Student: The target is a fibrinogen C-terminal domain-containing protein from Branchiostoma.

Target sequence: MYELRVDLEDFEGNSAYAKYSTFRVEDELHRYKLTVGGFSGTAGDSMTRHSSMFFSTKDRDNDASSSHCSQTYKGAWWYDSCHSSNLNGLYLVGAHVSHADGVNWGEWKGHYYSLKHTEMKIRPH

Starting binder sequence: VSDDEWLAILRTFPVELDDGSIEAYFQLALYDEDGELIDSATAPQENRSKAIKILAKIMSNGEVYDIDLKDFQ

In silico complex, binder last:
């Protein structure tokens, strides 16, 4: 069982984090199914809703929506319908007018702000 | 176990291209139990989904050894 820590940084010198005491990604046969829970941190929880979702890319629609979330939001993620986090989205450098297609952590800076730096870190728990 | 002992870190960072546009690049770094770097690789944004495959393999194996980062690049 692994712990996930996500560290986030905006372009104004602010930082925040999210920790998840439960983090698991299954293999390709299971479409990289996500298990995530046990949230703590200052960034707000933008990943727990994605638990039990499969990993989608622009070539492979495994989301919980009738639309192709990865193509709509320009990322690769465990999309549901579609996301509250999009850390593999477009690098739009801060505020953007397009909806939710940047490097977003919705519960921290919303779906119209693309972050400067992100880190996803894992260790045994 | 200290908070500094991570087995795998996936980071984003910006790269300014020759035309002045900015593109995100990703670094995946793997560390042993003592915090020493085993290997790292940097890839452009289109390869970012490969990092998830590597993370899944680390979790399945329970270790970072024998992980090949050539496919991430």
């Amino acid at each position: 069982m692994y712990e996930l820590r996500v560290d986030l940084e905006d372009f104004e010198g602010n930082s925040a984090y999210a920790k998840y005491s439960t983090f698991r990604v299954e293999d390709e046969l299971h479409r990289y199914k996500l298990t995530v829970g046990g949230f703590s941190g200052t960034a707000g929880d933008s990943m727990t809703r994605h638990s039990s979702m499969f990993f989608s890319t622009k070539d492979r629609d495994n989301d919980a929506s009738s639309s192709h979330c990865s193509q709509t939001y320009k990322g690769a993620w465990w999309y549901d319908s579609c996301h509250s986090s999009n850390l593999n989205g477009l690098y739009l450098v801060g505020a953007h007018v397009s909806h939710a297609d940047g490097v977003n952590w919705g519960e921290w800076k919303g779906h119209y702000y693309s972050l400067k730096h992100t880190e996803m870190k894992i260790r045994p728990h | 176990v200290s908070d500094d002992e991570w087995l795998a870190i996936l980071r984003t960072f910006p790269v300014e291209l020759d035309d002045g546009s900015i593109e995100a690049y990703f670094q995946l770094a793997l560390y042993d139990e003592d915090g020493e770097l085993i290997d790292s690789a940097t890839a452009p944004q289109e390869n970012r989904s490969k990092a998830i495959k590597i993370l899944a393999k680390i979790m399945s194996n329970g270790e970072v050894y024998d992980i090949d980062l050539k496919d991430f690049q």

Tutor: All structures and binding effects here are computed predictions, not measurements.

Student: The starting minibinder is our template, the design to beat. Take I to Y at position 9, in its first strand, where isoleucine rests against target K121. How should this mutant rank?

Tutor: Level with the template, by prediction. Tyrosine keeps that contact and reaches target E119, but the extra reach seems to add little. We keep isoleucine.

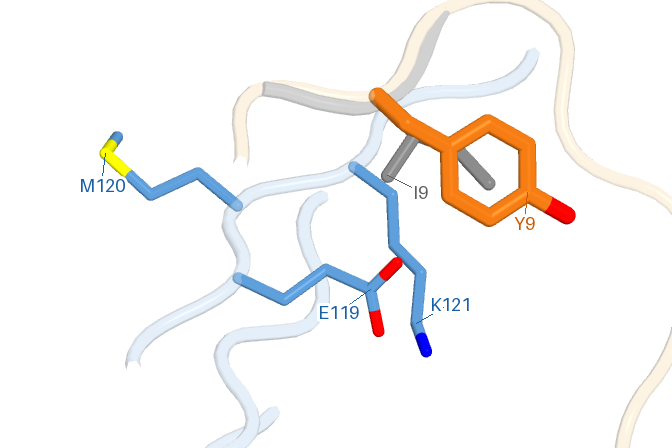
I to Y at position 9 beside target E119 and K121, with the old side chain gray, the new one orange and target residues blue. The close-ups each come from a single predicted structure, whose polar contacts are dashed; a bond that most other predictions lack is treated as absent in the text.

Student: Try L to Q at position 7 and M to Q at 59. The strand leucine touches target P124; the helix methionine lies against target Y2, F23, R24, V25 and I122. Up, down or flat?

Tutor: Predicted flat, so neither stays. Q7 keeps its backbone pairing with target I122 and hydrogen-bonds to target Y2. Q59 trades some packing for hydrogen bonds to the backbone of target F23 and V25, perhaps an even exchange.

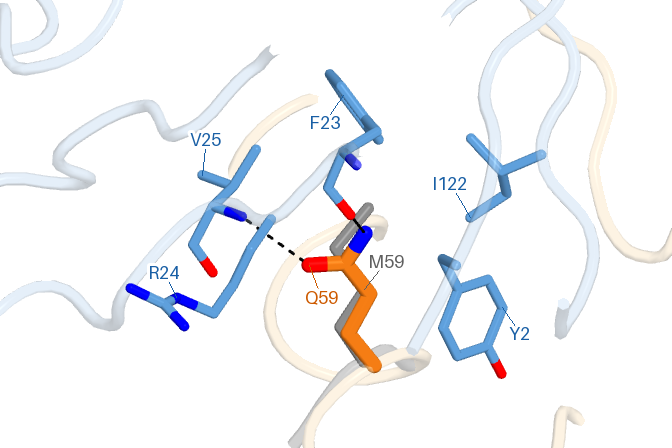
M to Q at position 59, with target Y2, F23, R24, V25 and I122.

Student: The backbone of binder loop residue S2 hydrogen-bonds to target R123. Any benefit from S to D at position 2?

Tutor: No predicted benefit, no harm. Despite its complementary charge, aspartate makes no lasting contact, suggesting this end of the chain contributes little. Serine stays.

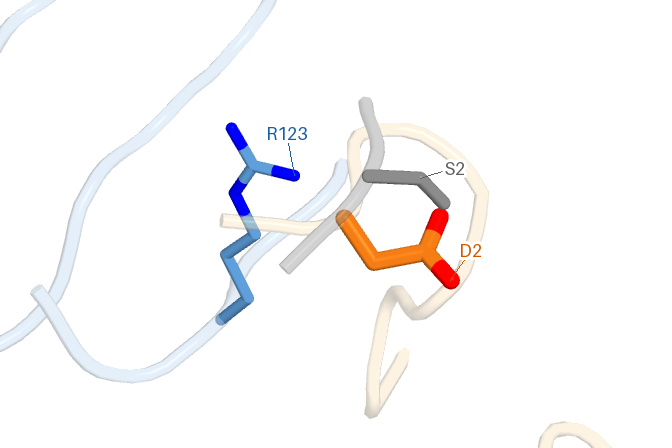
S to D at position 2, near target R123.

Student: Does R to Q at position 11 enhance affinity? That strand arginine leans on target E119.

Tutor: No, predicted affinity is comparable. Glutamine touches target E119 and H117, so a positive charge appears unnecessary. The template is unchanged.

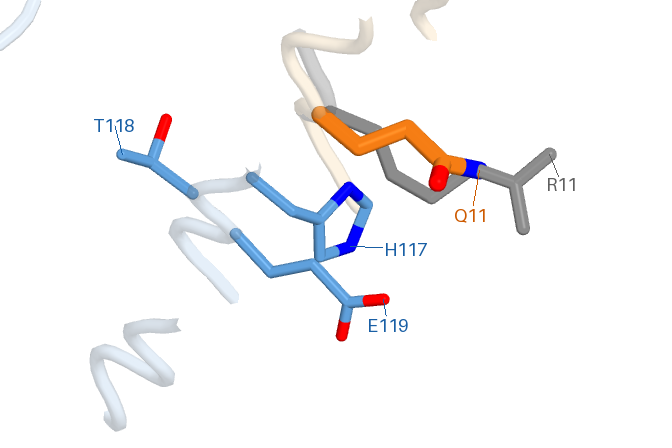
R to Q at position 11, with target H117 and E119.

Student: How is binding affected by E to I at position 5 with P to V at 14? The loop glutamate grazes target R123, and the strand proline sits against target Y91.

Tutor: It isn't, really, in the model, and neither is kept. Both replacements make similar contacts, though binder D3 loses its salt bridge to target R123. Valine may substitute adequately as another compact nonpolar residue.

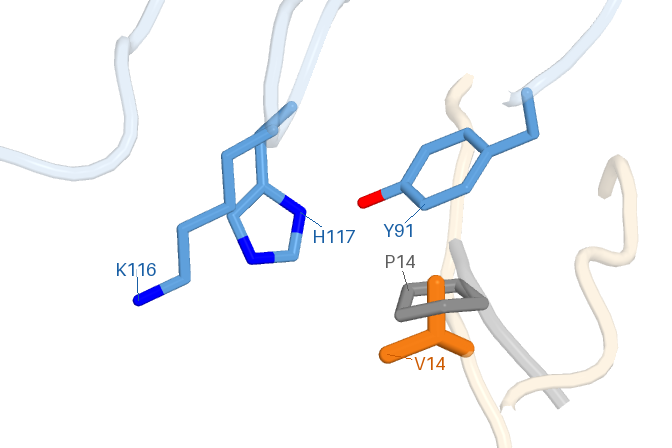
P to V at position 14, with target Y91, K116 and H117.

Student: Are T to S at position 12 and I to K at 22 likely to harm binding? Threonine hydrogen-bonds to target T118; isoleucine, in the second strand, touches target Y91 and V93.

Tutor: No, likely neutral, so we keep the template. Serine retains the hydroxyl and the hydrogen bonds. Lysine loses target V93 but still meets Y91, probably through its hydrocarbon stem.

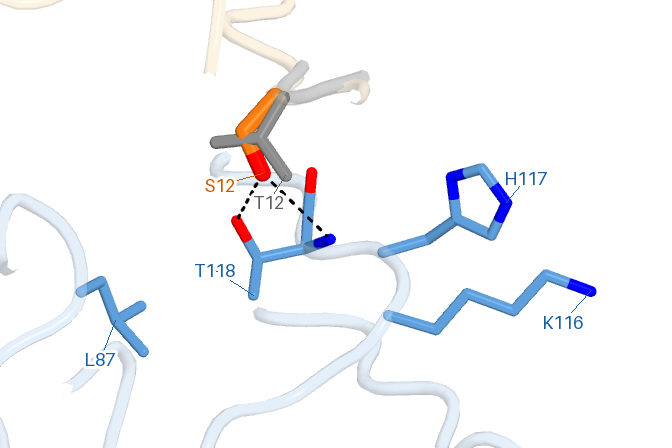
T to S at position 12, with target H117 and T118.

Student: How should T to I at position 12 with M to Q at 59 rank? The originals contact target T118 and the patch around target V25, respectively.

Tutor: Level with the template in the predictions, and not adopted. I12 keeps the backbone pairing with target T118 and touches target Y91, so the hydroxyl looks dispensable. Q59 again bonds to the target backbone.

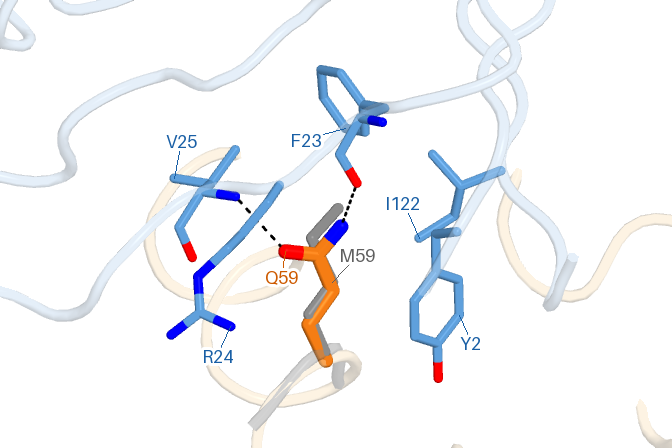
M to Q at position 59, with target Y2, F23, R24 and V25.

Student: In the second strand, take A to P at position 24 and F to L at 26. Alanine touches target Y91; phenylalanine just brushes target L87 and N88. Up, down or flat?

Tutor: Computed flat. Proline still meets target Y91, while leucine has no persistent contact, suggesting the phenylalanine ring contributes little. The template stands.

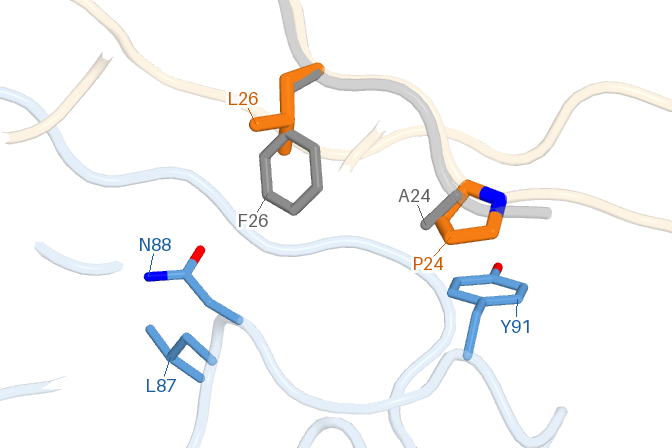
A to P at position 24 and F to L at 26, with target L87, N88 and Y91.

Student: Any benefit from L to Y at position 7, A to S at 24, Q to A at 45 and K to Y at 53? The originals contact target P124, Y91, the G89 backbone and Y32, respectively.

Tutor: No benefit or harm is predicted, and none stays. Binder Y7 and S24 keep their partners, A45 loses the hydrogen bond, and Y53 adds target F55. Small gains and losses could be cancelling.

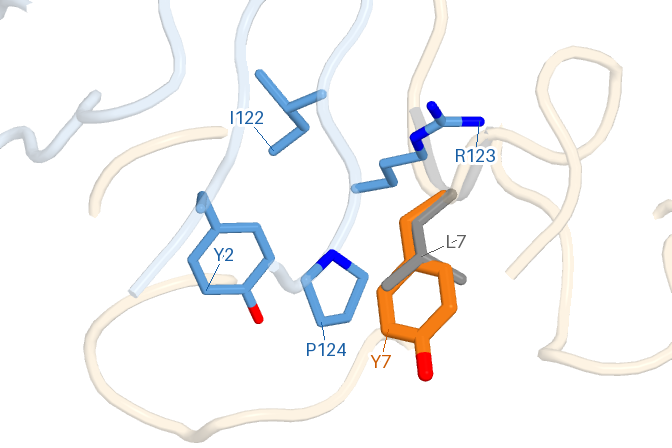
L to Y at position 7, with target I122 and P124.

Student: Binder W6, in a loop, lies against target R5, K121, I122 and R123, and helix residue L55 touches target I122. Do W to L at position 6 and L to Q at 55 enhance affinity?

Tutor: No, predicted affinity is diminished, so both are dropped. Of those partners, L6 keeps only target K121, while Q55 leaves target I122 to hydrogen-bond with N88. Losing the broad ring or the hydrophobic contact could each be responsible.

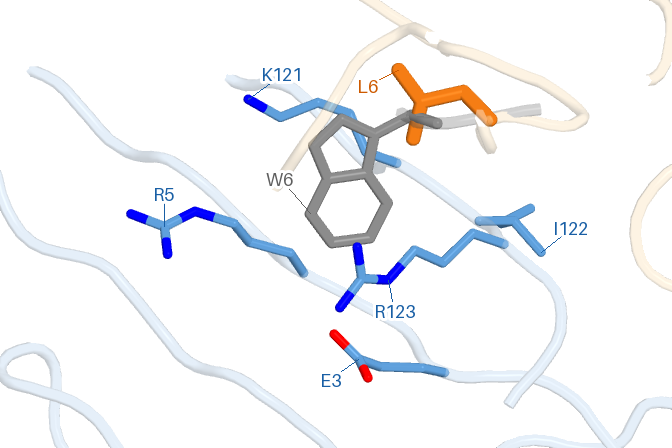
W to L at position 6, with target R5, K121, I122 and R123.

Student: How is binding affected by V to Q at position 1 and W to F at 6? Valine has no stable contact; tryptophan covers that patch around target K121.

Tutor: Positively, by prediction, and this mutant becomes the template. Binder Q1 stays free, F6 keeps tryptophan's partners, and T12 and P14 gain target Y91 and K116, respectively, though S2 and D3 release target R123. A ring probably suits the long stems of lysine and arginine, but neither substitution can be credited alone.

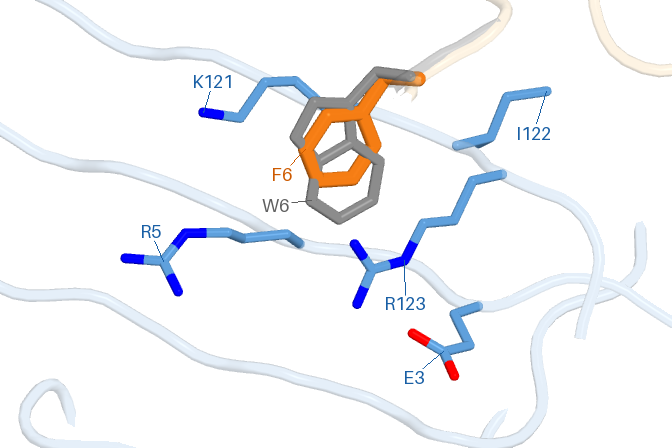
W to F at position 6, with target R5, K121, I122 and R123.

Student: Are P to T at position 14 and G to A at 62 likely to harm binding? Proline now touches target Y91 and K116; the loop glycine skims target Y2.

Tutor: Yes, likely harmful, so neither is kept. T14 loses target K116, A62 makes no firm contact, and binder R48 comes near target K58, a like charge. Threonine's polarity or the loss of glycine's flexibility might contribute.

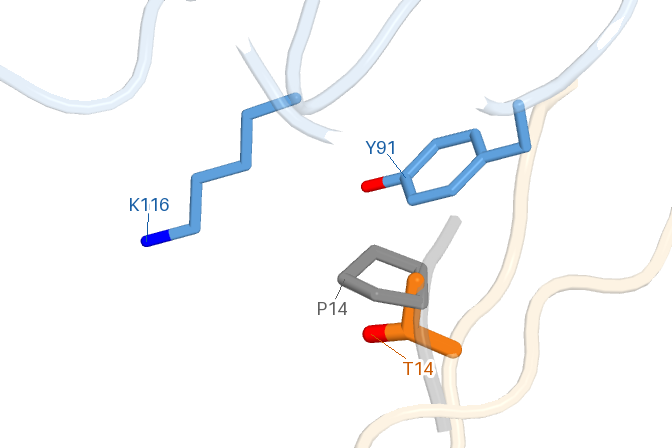
P to T at position 14, with target Y91 and K116.

Student: How should R to F at position 48 rank? This helix arginine touches target N88 and hydrogen-bonds to the backbone of target K74 and N88.

Tutor: Above the template in predicted binding, and it takes over. Phenylalanine settles against target F55, W77 and N88, while binder Q45 gains hydrogen bonds to target N88. This substitution comes alone, so the credit is its own. The aromatic surroundings probably favor a nonpolar ring over a charge.

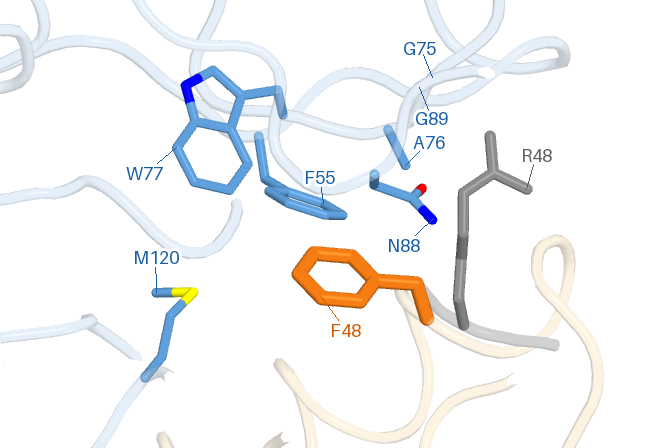
R to F at position 48, with target F55, W77 and N88.

Student: Combine E to D at position 5, A to G at 24, F to L at 26 and K to R at 53. Glutamate grazes target R123; the others touch target Y91, N88 and Y32, respectively. Up, down or flat?

Tutor: Up by a large predicted margin, giving a new template. Binder D5 forms a salt bridge with target R123, R53 keeps target Y32, and G24 and L26 largely withdraw. Binder F48 also reaches target M120. The bridge and extra packing may help, but no single substitution can claim the gain.

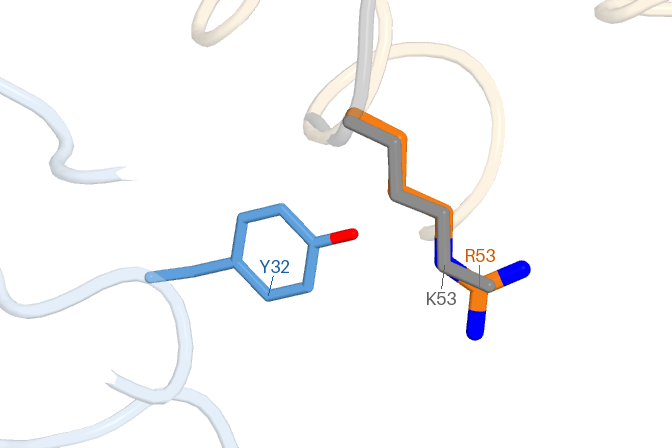
K to R at position 53, beside target Y32.

Student: Any benefit from L to Y at position 55 and I to V at 58? In the helix, leucine touches target I122, and isoleucine lightly brushes target Y2 and I122.

Tutor: None. The pair is a severe predicted liability and is discarded. The binder shifts: Y55 meets target F55 and W78, V58 loses contact, and A8 loses its backbone pairing with target I122. Tyrosine may be too bulky here, though valine could share the blame.

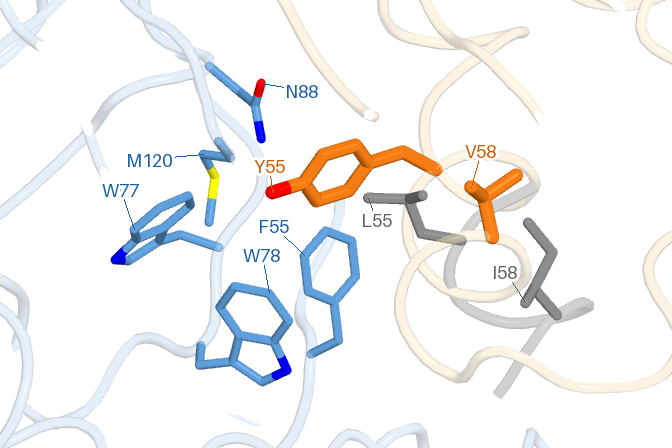
L to Y at position 55 and I to V at 58, with the old binder overlaid on the new pose near target F55 and W78.

Student: Does M to Q at position 59 alone enhance affinity? Methionine still covers target Y2, F23, R24, V25 and I122.

Tutor: No, computed affinity is comparable, and methionine stays. Glutamine touches target Y2 and R24 and bonds to the F23 and V25 backbone, apparently offsetting the lost packing.

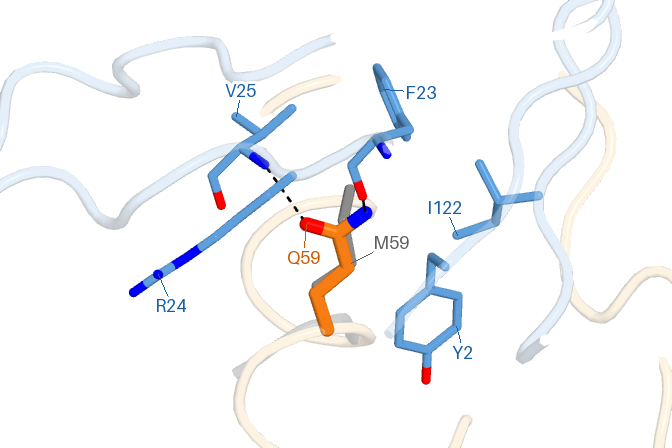
M to Q at position 59, with target Y2, F23, R24, V25 and I122.

Student: How is binding affected by L to Q at position 10, S to N at 49, R to Y at 53 and A to I at 56? Leucine's backbone pairs with target M120, serine touches target F55, arginine target Y32, and alanine target V25 and Y32.

Tutor: Very negatively, by prediction, so none is kept. Binder Q10 adds a hydrogen bond to target N88, N49 disengages, Y53 moves to target T57, and I56 meets target Y32, F55 and W78. Binder F48 loses target F55 and W77. Tyrosine at 53 is tolerated in an earlier mutant, so crowding at 56 is a plausible but unproven cause.

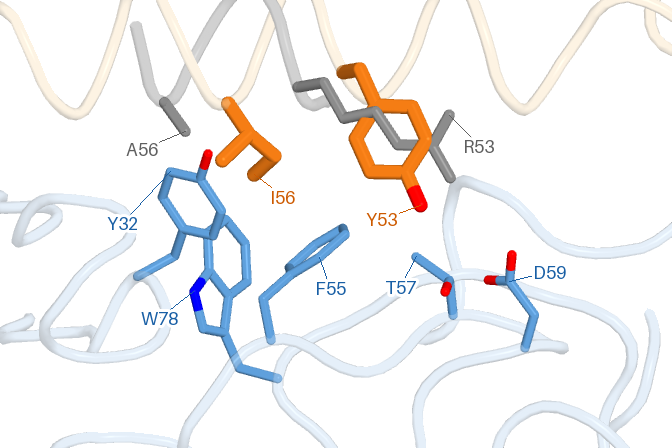
A to I at position 56 and R to Y at 53, with the old binder overlaid on the new pose near target Y32, F55, T57 and W78.

Student: Which design is best overall?

Tutor: The current template, predicted to bind far better than the start. It carries Q1, D5, F6, G24, L26, F48 and R53.

Final binder sequence: QSDDDFLAILRTFPVELDDGSIEGYLQLALYDEDGELIDSATAPQENFSKAIRILAKIMSNGEVYDIDLKDFQ

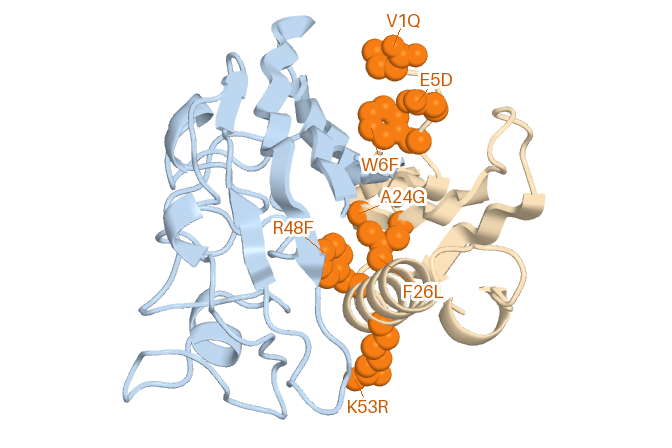
The whole final complex, with the target pale blue, the binder pale orange and side chains differing from the start as orange spheres.

Student: What does this target want from a binder?

Tutor: The predictions favor a strand whose backbone, at binder positions 7, 8, 10 and 12, pairs with target I122, M120 and T118. Side chains at 7, 9, 11 and 12 can vary. Nearby, they favor an aromatic ring at 6 and, tentatively, aspartate at 5 for target R123, with proline or valine at 14 against target Y91.

On the helix, the clearest preference is phenylalanine at 48, against target F55 and W77. The best design also has isoleucine at 52 against target F55 and W78, arginine at 53 and a small alanine at 56 against target Y32, and leucine at 55 against target I122. Position 59 accepts methionine or glutamine.

The predictions caution against losing the ring at 6, threonine at 14 with alanine at 62, a polar or bulky residue at 55, and a larger one at 56, though each warning comes from combined substitutions.